The target is the anti-sigma factor antagonist from Streptomyces: MTEETSWLGGTAPDWPGGRAQNCVRVSECAEPGAWVVKVEGALDMDSMDPFAQALMAAAHRMPRVVVDASGVIFADSMFLNLLLRVRPETHVVVAAPRPNLRRLLELTGVDRVLDVCETVSDALS

The starting binder was a nanobody, numbered sequentially along its chain: EVQLAESGGGLVEPGGSLRLSCAASGRISSILAMGWGRQAPGKQRELVATILLLDITFYVDSVKGRFTISRDNAKNTVYLQMNSLKPEDTAVYYCNAISVSRDDGPQESWGQGTQVTVSS

This is the structural model for those sequences.
Amino acid sequence: MTEETSWLGGTAPDWPGGRAQNCVRVSECAEPGAWVVKVEGALDMDSMDPFAQALMAAAHRMPRVVVDASGVIFADSMFLNLLLRVRPETHVVVAAPRPNLRRLLELTGVDRVLDVCETVSDALS
Amino acid sequence: EVQLAESGGGLVEPGGSLRLSCAASGRISSILAMGWGRQAPGKQRELVATILLLDITFYVDSVKGRFTISRDNAKNTVYLQMNSLKPEDTAVYYCNAISVSRDDGPQESWGQGTQVTVSS
Repeated sequence: MTEETSWLGGTAPDWPGGRAQNCVRVSECAEPGAWVVKVEGALDMDSMDPFAQALMAAAHRMPRVVVDASGVIFADSMFLNLLLRVRPETHVVVAAPRPNLRRLLELTGVDRVLDVCETVSDALS
Repeated sequence: EVQLAESGGGLVEPGGSLRLSCAASGRISSILAMGWGRQAPGKQRELVATILLLDITFYVDSVKGRFTISRDNAKNTVYLQMNSLKPEDTAVYYCNAISVSRDDGPQESWGQGTQVTVSS
């Protein structure tokens, strides 16, 4: 119910009378041979910049970057485009996508060209 | 609601080329990706190429270097240029579109399909 509630119960039928300010949080953690970037919130053109900056910086420095997607409640093509653009620079792994993000990755076929893992632990192995 | 109309299929010899077209209409403003899938007899439909709104493209390995997806935004049309065709490329090719909204999440639309046959 939690993931369905994120899409249904959090009803954001439009940008309400105007766009609501979206709170996106990005945190980072170093691991042996990898960099973990955790992102939380709804990712779109207006909210993507903090995540994009962290991801691109990590891709320049690390042979593997794990995107912990467990807090992503919405993503659009900007998120997918970003992942695909950094793919040549580093081994990008998307970890713990919620059901709707997992479905988006499957429907677009992105999961056939990027690694997707159920947990961050699996992505680090 | 998104409607998709494919064209350009046909019969070709191995090594030949075809260009498929797909025009989108209806609620096109919610589309974030378009692509092509194919279904051979007795097999499941598989995605083969995708183009995102910023023209980032990707392909499954079996068609890399041979197939090219492109888009004409003014016509809301995507194309699949298929070169160096092999008998294993024989399938019905379907256009698809992925749309997303915060209310409904990811949704998928498919066209009616166009037959591509590669035979010697």

All structures and outcomes described here are a model's predictions and have not been verified by experiment.

## Design 1: Leu54→Glu, Phe58→Gly

Leu54→Glu and Phe58→Gly, both in CDR2, probably left the binder holding the target less tightly, according to the model. Phe58 had covered a largely hydrophobic target patch of Leu84, Thr108, Gly109, Val110 and Val113, and glycine, having no side chain, let go of it. Glu54 formed a salt bridge to target Arg85 but lost leucine's contact with Met78. The new charge pair apparently could not repay the lost nonpolar contact, and the starting binder remained the baseline.

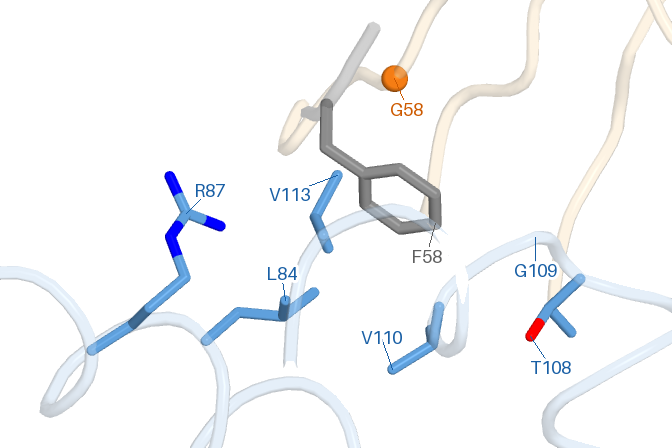
Phe58→Gly near target Leu84, Val110 and Val113, with the old side chain gray, the new residue orange and the target's residues blue. These views use one predicted model apiece and draw its polar contacts as dashes; the text goes by what most predictions agree on, which may be fewer bonds.

## Design 2: Ile56→Gln, Arg102→Ile, Asp103→Lys

Introduced together, Ile56→Gln in CDR2 and Arg102→Ile and Asp103→Lys in CDR3 were a predicted setback for binding. Arg102 had paired with target Asp44 and leaned on Phe74. Isoleucine, which cannot form a salt bridge, lay against target Asp14 and Trp15 in a shifted pose. Gln56 kept target Asn81 and Leu84 but lost Arg85, and position 103 made no lasting contact either way. The broken salt bridge was a plausible cause, though not an isolated one.

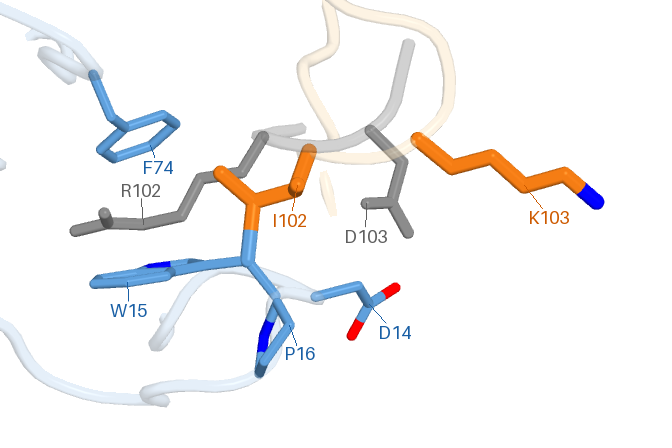
Arg102→Ile and Asp103→Lys near target Asp14, Trp15 and Phe74, with the old binder laid onto the new pose.

## Design 3: Leu52→Glu, Ile98→Thr

The variant with Leu52→Glu in CDR2 and Ile98→Thr in CDR3 showed greatly reduced predicted binding. Leu52 had rested on target Leu80 and Asn81, and Ile98 on Leu107 and Thr108, all helix residues. The model could not place the variant reliably, so its contacts were unknown. Burying a charge or a hydroxyl against leucines means shedding water with little in return, which may explain the loss.

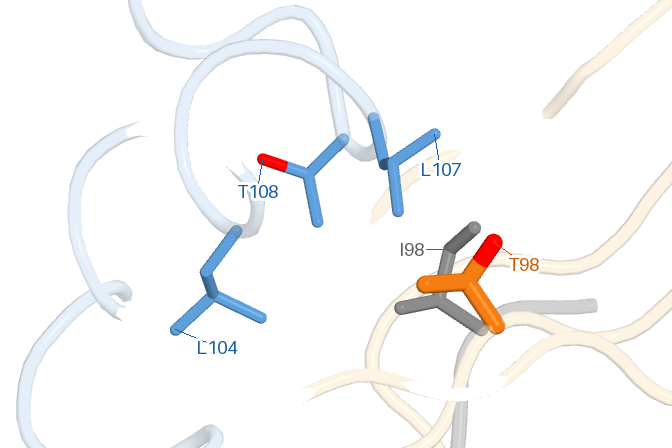
Ile98→Thr with target Leu104, Leu107 and Thr108.

## Design 4: Leu32→Asn, Ile98→Val, Glu108→Gln

Leu32→Asn in CDR1 was tried with Ile98→Val and Glu108→Gln in CDR3; binding rose sharply, per the model. Leu32 had simply lain against target Asp76, Ser77 and Leu104. Asparagine, whose amide can both donate and accept hydrogen bonds, bonded to the backbone and side chain of Ser77. Val98 still met target Leu107 and Thr108, and Gln108 still met Leu107. The hydrogen bonds offered the likeliest explanation, although the changes came together. This design became the baseline.

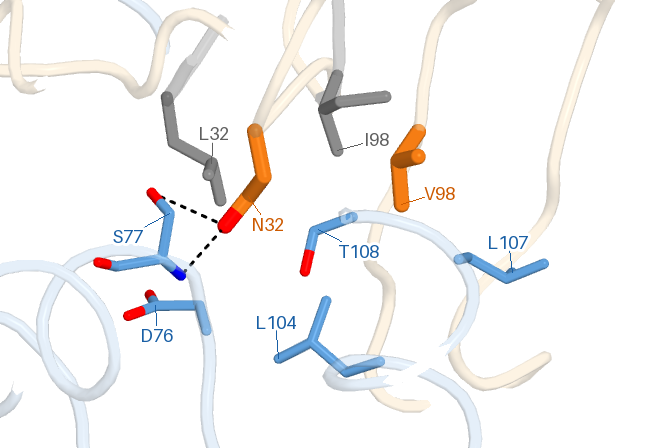
Leu32→Asn and Ile98→Val with target Asp76, Ser77, Leu107 and Thr108.

## Design 5: Leu53→Phe, Leu54→Val, Ser101→Asn

Leu53→Phe and Leu54→Val in CDR2, with Ser101→Asn in CDR3, probably left predicted binding about as tight as before. Position 53 only grazed target Ser77, and position 101 only grazed Phe74, whichever side chain was present. The shorter Val54 kept target Asn81 but lost Met78, suggesting that this contact was dispensable. The baseline stood.

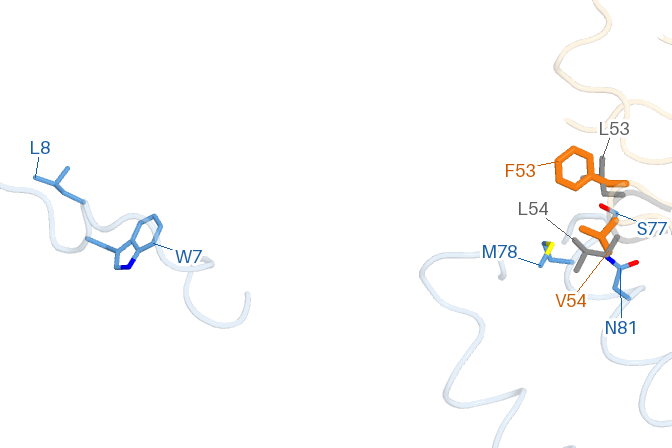
Leu54→Val and Leu53→Phe near target Ser77, Met78 and Asn81.

## Design 6: Gly26→Arg, Gly105→Ser

In this binder, Gly26→Arg in CDR1 and Gly105→Ser in CDR3 were predicted to be neutral for binding. Position 26 stayed clear of the target, and Ser105 brushed target Asn100 and Arg103 where glycine had brushed only Asn100. Elsewhere, binder Val100 gained contact with target Leu104, while binder Lys64 came near the like-charged target Arg87. Neither changed residue gained a real grip, and neither was kept.

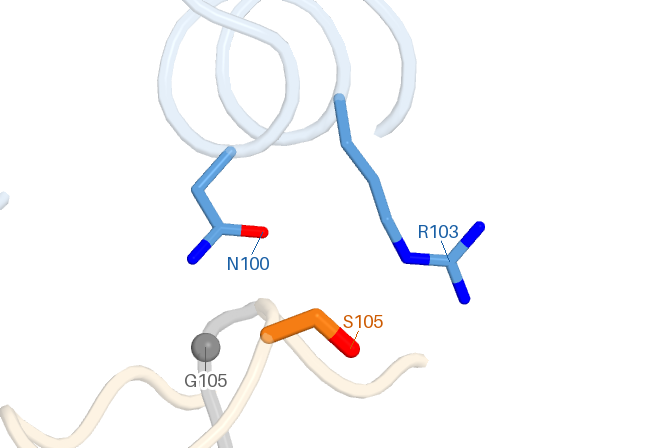
Gly105→Ser beside target Asn100 and Arg103.

## Design 7: Ile51→Val, Leu53→Phe, Ile56→Tyr

The CDR2 variant carrying Ile51→Val, Leu53→Phe and Ile56→Tyr showed essentially unchanged binding in the model. Tyr56 kept target Leu84 and traded contact with Asn81 for a hydrogen bond to Arg87. The backbone of Phe53 bonded to target Asn81, while position 51 remained out of contact. Binder Leu52 and Phe58 also swapped some partners, so gains and losses may have cancelled. Extra hydrogen bonds were not enough to displace the baseline.

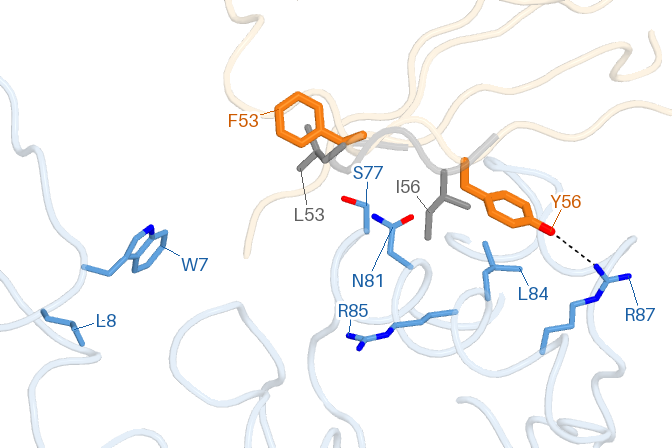
Ile56→Tyr and Leu53→Phe near target Asn81, Leu84 and Arg87.

## Design 8: Asp55→Gly, Phe58→Leu

With Asp55→Gly and Phe58→Leu tried in CDR2, predicted binding rose. Leu58 retained target Val110 and Val113 but released Leu84 and Gly109, and position 55 had no stable contact before or after. The pose shifted: binder Leu52 moved from target Leu80 and Asn81 to Thr108, and Leu53 reached Thr5. Leucine may have fitted the valines better, or glycine may have let the loop relax; the contacts did not settle which. This design became the baseline.

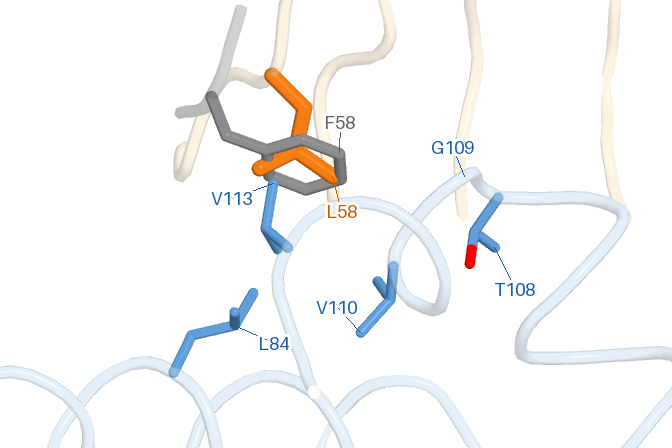
Phe58→Leu with target Leu84, Gly109, Val110 and Val113.

## Design 9: Met34→Ser, Leu53→Asn

Met34→Ser in CDR1 and Leu53→Asn in CDR2 probably left the modelled binding much as it was. Position 34 lay outside the interface in both forms. As the pose shifted, Asn53 gave up leucine's contact with target Thr5 and only skimmed Ser77. The Thr5 contact therefore seemed to be worth little, and the baseline was retained.

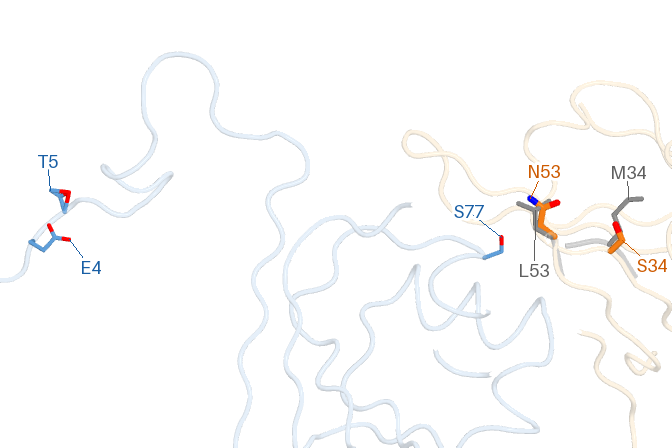
Leu53→Asn and Met34→Ser, with target Glu4, Thr5 and Ser77.

## Design 10: Leu53→Phe, Gln108→Glu

Introduced into the baseline, Leu53→Phe in CDR2 and Gln108→Glu in CDR3 were neutral for predicted binding. Phe53 left target Thr5 for a glancing contact with Ser77 in a shifted pose. Glu108 met target Leu107 just as glutamine had, both offering the same short hydrocarbon stem. Because restoring glutamate had no evident cost, the gain in Design 4 more likely came from Asn32 or Val98. Neither change was kept.

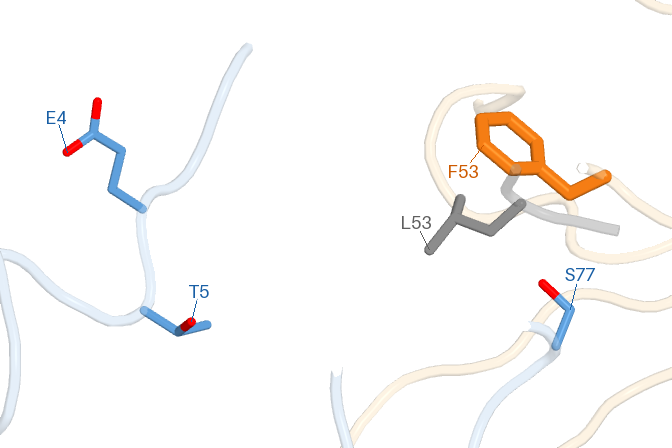
Leu53→Phe near target Glu4, Thr5 and Ser77.

## Design 11: Leu54→Tyr, Asp103→Met, Pro106→Tyr

The variant combining Leu54→Tyr in CDR2 with Asp103→Met and Pro106→Tyr in CDR3 showed reduced predicted binding. Pro106 had nestled against target Asn100, Arg103 and Leu104, its backbone hydrogen bonded to Arg103. Tyr106 bonded to the backbone of target Ala75 but lost Arg103 entirely. Tyr54 added target Met45 and Ser77, Met103 lost a faint contact with Pro16, and the pose shifted. Proline restricts the backbone, so its removal may have cost the loop a useful shape.

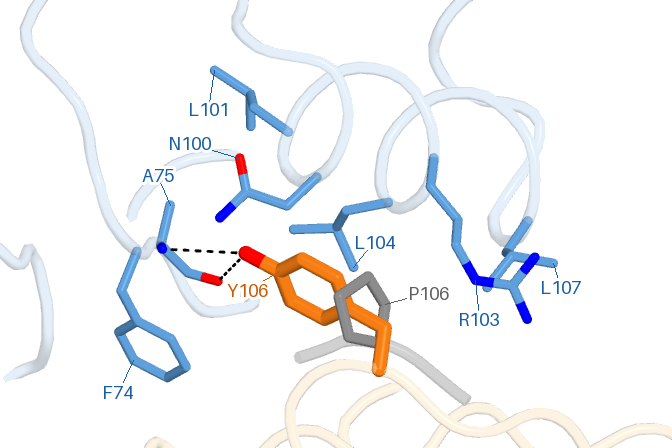
Pro106→Tyr among target Ala75, Asn100, Arg103 and Leu104.

## Design 12: Ala33→Tyr, Leu53→Tyr

Ala33→Tyr in CDR1 was tried with Leu53→Tyr in CDR2; binding dropped steeply, per the model. Ala33 had only just reached target Thr108. Tyr33 bonded to the backbone of target Asp76 and Ser77 and pressed against Leu80, Leu104 and Thr108, while Tyr53 moved from Thr5 to Met78. However, the pose shifted, and binder Leu52 and Val98 both lost target Thr108. The large ring at position 33 probably acted as a wedge, making its own contacts at the expense of others.

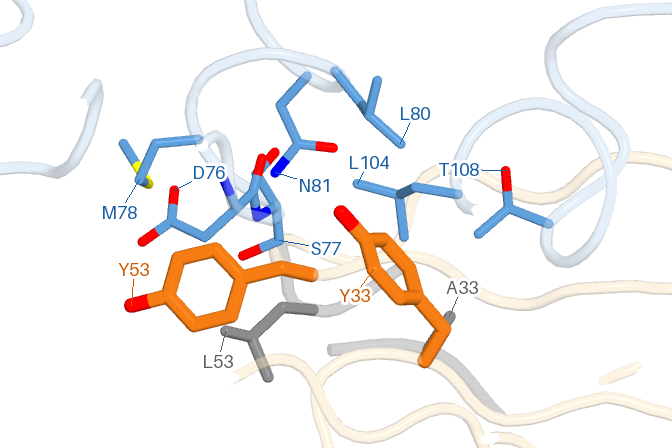
Leu53→Tyr and Ala33→Tyr with target Asp76, Ser77, Met78, Leu80 and Thr108.

## Design 13: Leu53→Lys, Pro106→Arg

Leu53→Lys in CDR2 and Pro106→Arg in CDR3 probably left the binder gripping far less tightly, as modelled. In a shifted pose, Lys53 touched target Leu8 instead of Thr5. Arg106 kept proline's neighbours and bonded to the backbone of target Asn100, but the backbone hydrogen bond to Arg103 vanished. That bond had also disappeared in Design 11, pointing to proline's loss as a shared cause. Placing a positive charge beside target Arg103 may have added to the penalty.

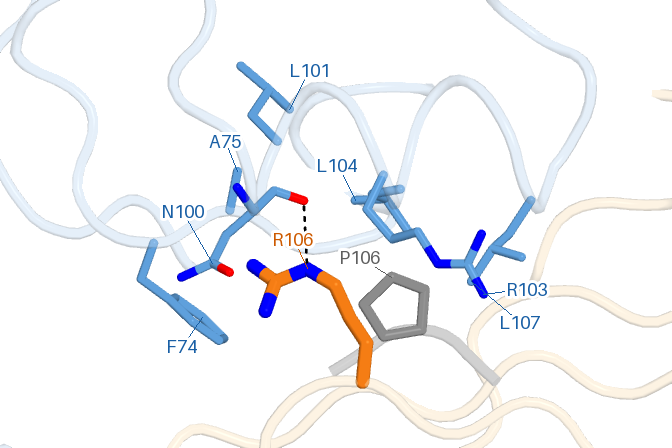
Pro106→Arg near target Asn100, Arg103 and Leu104.

## Design 14: Asn32→Tyr, Arg102→Tyr, Asp103→Ser

Brought in together, Asn32→Tyr in CDR1 and Arg102→Tyr and Asp103→Ser in CDR3 were a large predicted setback. Tyr32 spread over target Pro13, Asp76, Ser77 and Leu104 but lost the hydrogen bonds to Ser77. Tyr102 retained only target Trp15, giving up arginine's salt bridge to Asp44, hydrogen bond to Gln21 and contact with Phe74. Ser103 made no lasting contact. Aromatic bulk appeared a poor substitute for matched polar groups, though the losses at 32 and 102 could not be weighed separately.

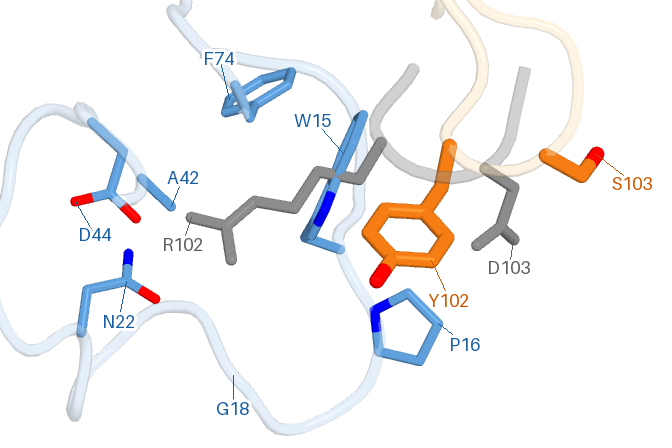
Arg102→Tyr and Asp103→Ser near target Trp15, Asp44 and Phe74.

## Design 15: Leu58→Ile, Asp103→Thr

The variant with Leu58→Ile in CDR2 and Asp103→Thr in CDR3 showed about the same predicted binding. As the pose shifted, Ile58 kept target Val110 and exchanged Val113 for Gly109, while Thr103 lost the faint contact with Pro16. The valine patch seemed to accept either branched hydrophobic side chain. The baseline was unchanged.

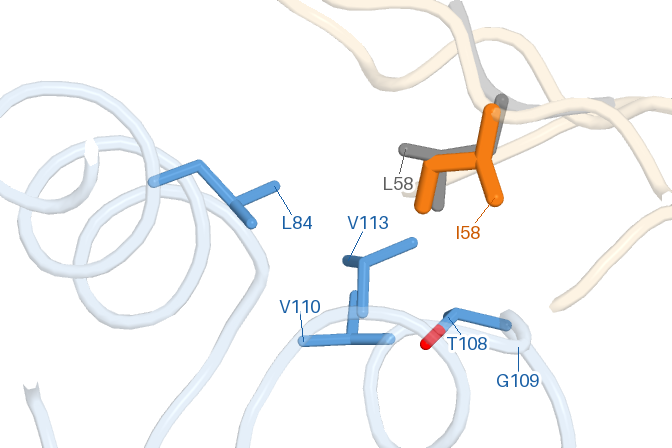
Leu58→Ile with target Gly109, Val110 and Val113.

## Design 16: Met34→Ser, Leu54→Gly, Asp103→Glu

Met34→Ser in CDR1, Leu54→Gly in CDR2 and Asp103→Glu in CDR3 were tried; binding held steady, per the model. Ser34 and Glu103 stayed off the target. Gly54 lost target Met78 and scarcely reached Asn81, but in the shifted pose binder Leu52 regained target Leu80, perhaps compensating. As in Design 5, shrinking position 54 was tolerated, and the baseline stayed.

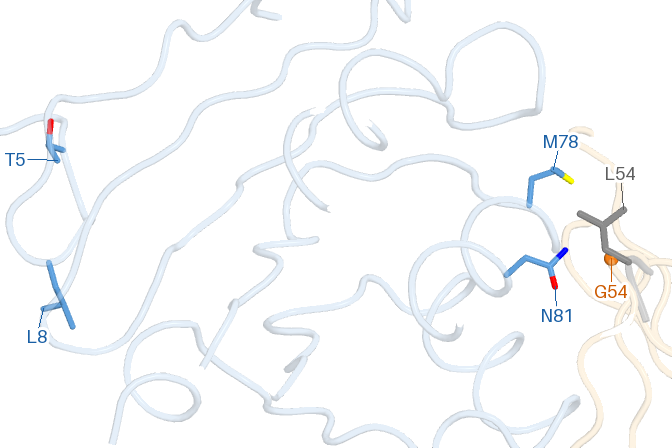
Leu54→Gly near target Met78 and Asn81.

## Design 17: Leu53→Phe, Val100→Phe

Leu53→Phe in CDR2 and Val100→Phe in CDR3 probably left binding much weaker, by the model's prediction. Val100 had fitted against target Phe74 and Asp76. Phe100 kept Phe74, lost Asp76 and extended to Ala75, Asn100 and Leu104 as the pose shifted. Phe53 again merely skimmed target Ser77. Since Leu53→Phe had been tolerated in Designs 5, 7 and 10, Phe100 was the likely cause, perhaps because its ring crowded a space suited to valine.

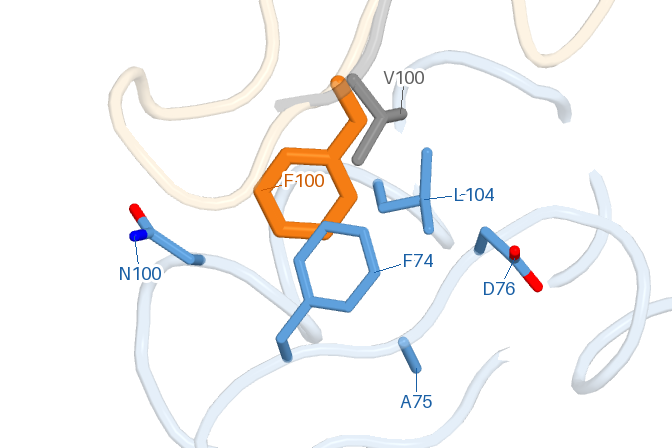
Val100→Phe among target Phe74, Ala75, Asp76, Asn100 and Leu104.

## What the predictions favored

The best binder overall was Design 8, which carried Leu32→Asn, Asp55→Gly, Phe58→Leu, Ile98→Val and Glu108→Gln. It was predicted to bind far better than the starting nanobody, with a confidently modelled interface.

Its sequence was: EVQLAESGGGLVEPGGSLRLSCAASGRISSINAMGWGRQAPGKQRELVATILLLGITLYVDSVKGRFTISRDNAKNTVYLQMNSLKPEDTAVYYCNAVSVSRDDGPQQSWGQGTQVTVSS

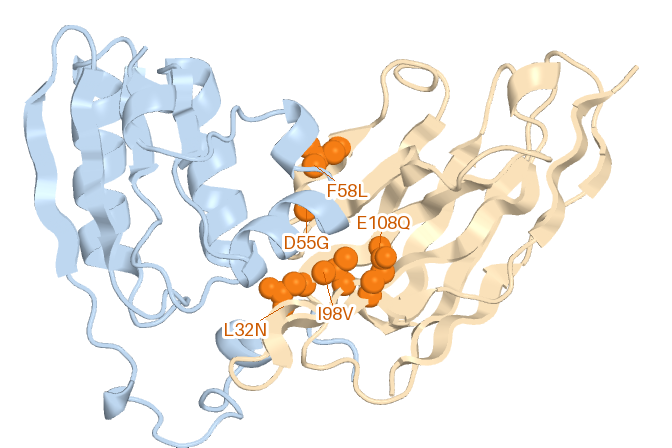
The final complex, with the target pale blue, the binder pale orange and the side chains that differ from the start as orange spheres.

The predictions favored a hydrophobic center of modest side chains: binder Leu52 and Val98 against target Thr108, Val98 also against Leu107, Val100 against Phe74 and Asp76, and leucine or isoleucine at 58 beside Val110. Around it they favored precisely placed polar interactions: binder Asn32 bonding to target Ser77, Arg102 pairing with Asp44, and the backbone of Pro106 bonding to Arg103. Binder Thr50, which was never varied, also bonded to the backbone of target Thr108.

Binder positions 26, 34, 53, 101, 103 and 108 appeared tolerant, and 54 could be made smaller. The predictions argued against large rings at 33 and 100, polar replacements at 52 and 98 together, removal of the side chain at 58, and replacement of Asn32, Arg102 or Pro106, although these lessons came from combined changes. Overall, they favored side chains that fitted the available space and kept their polar partners over larger ones that simply touched more of the target.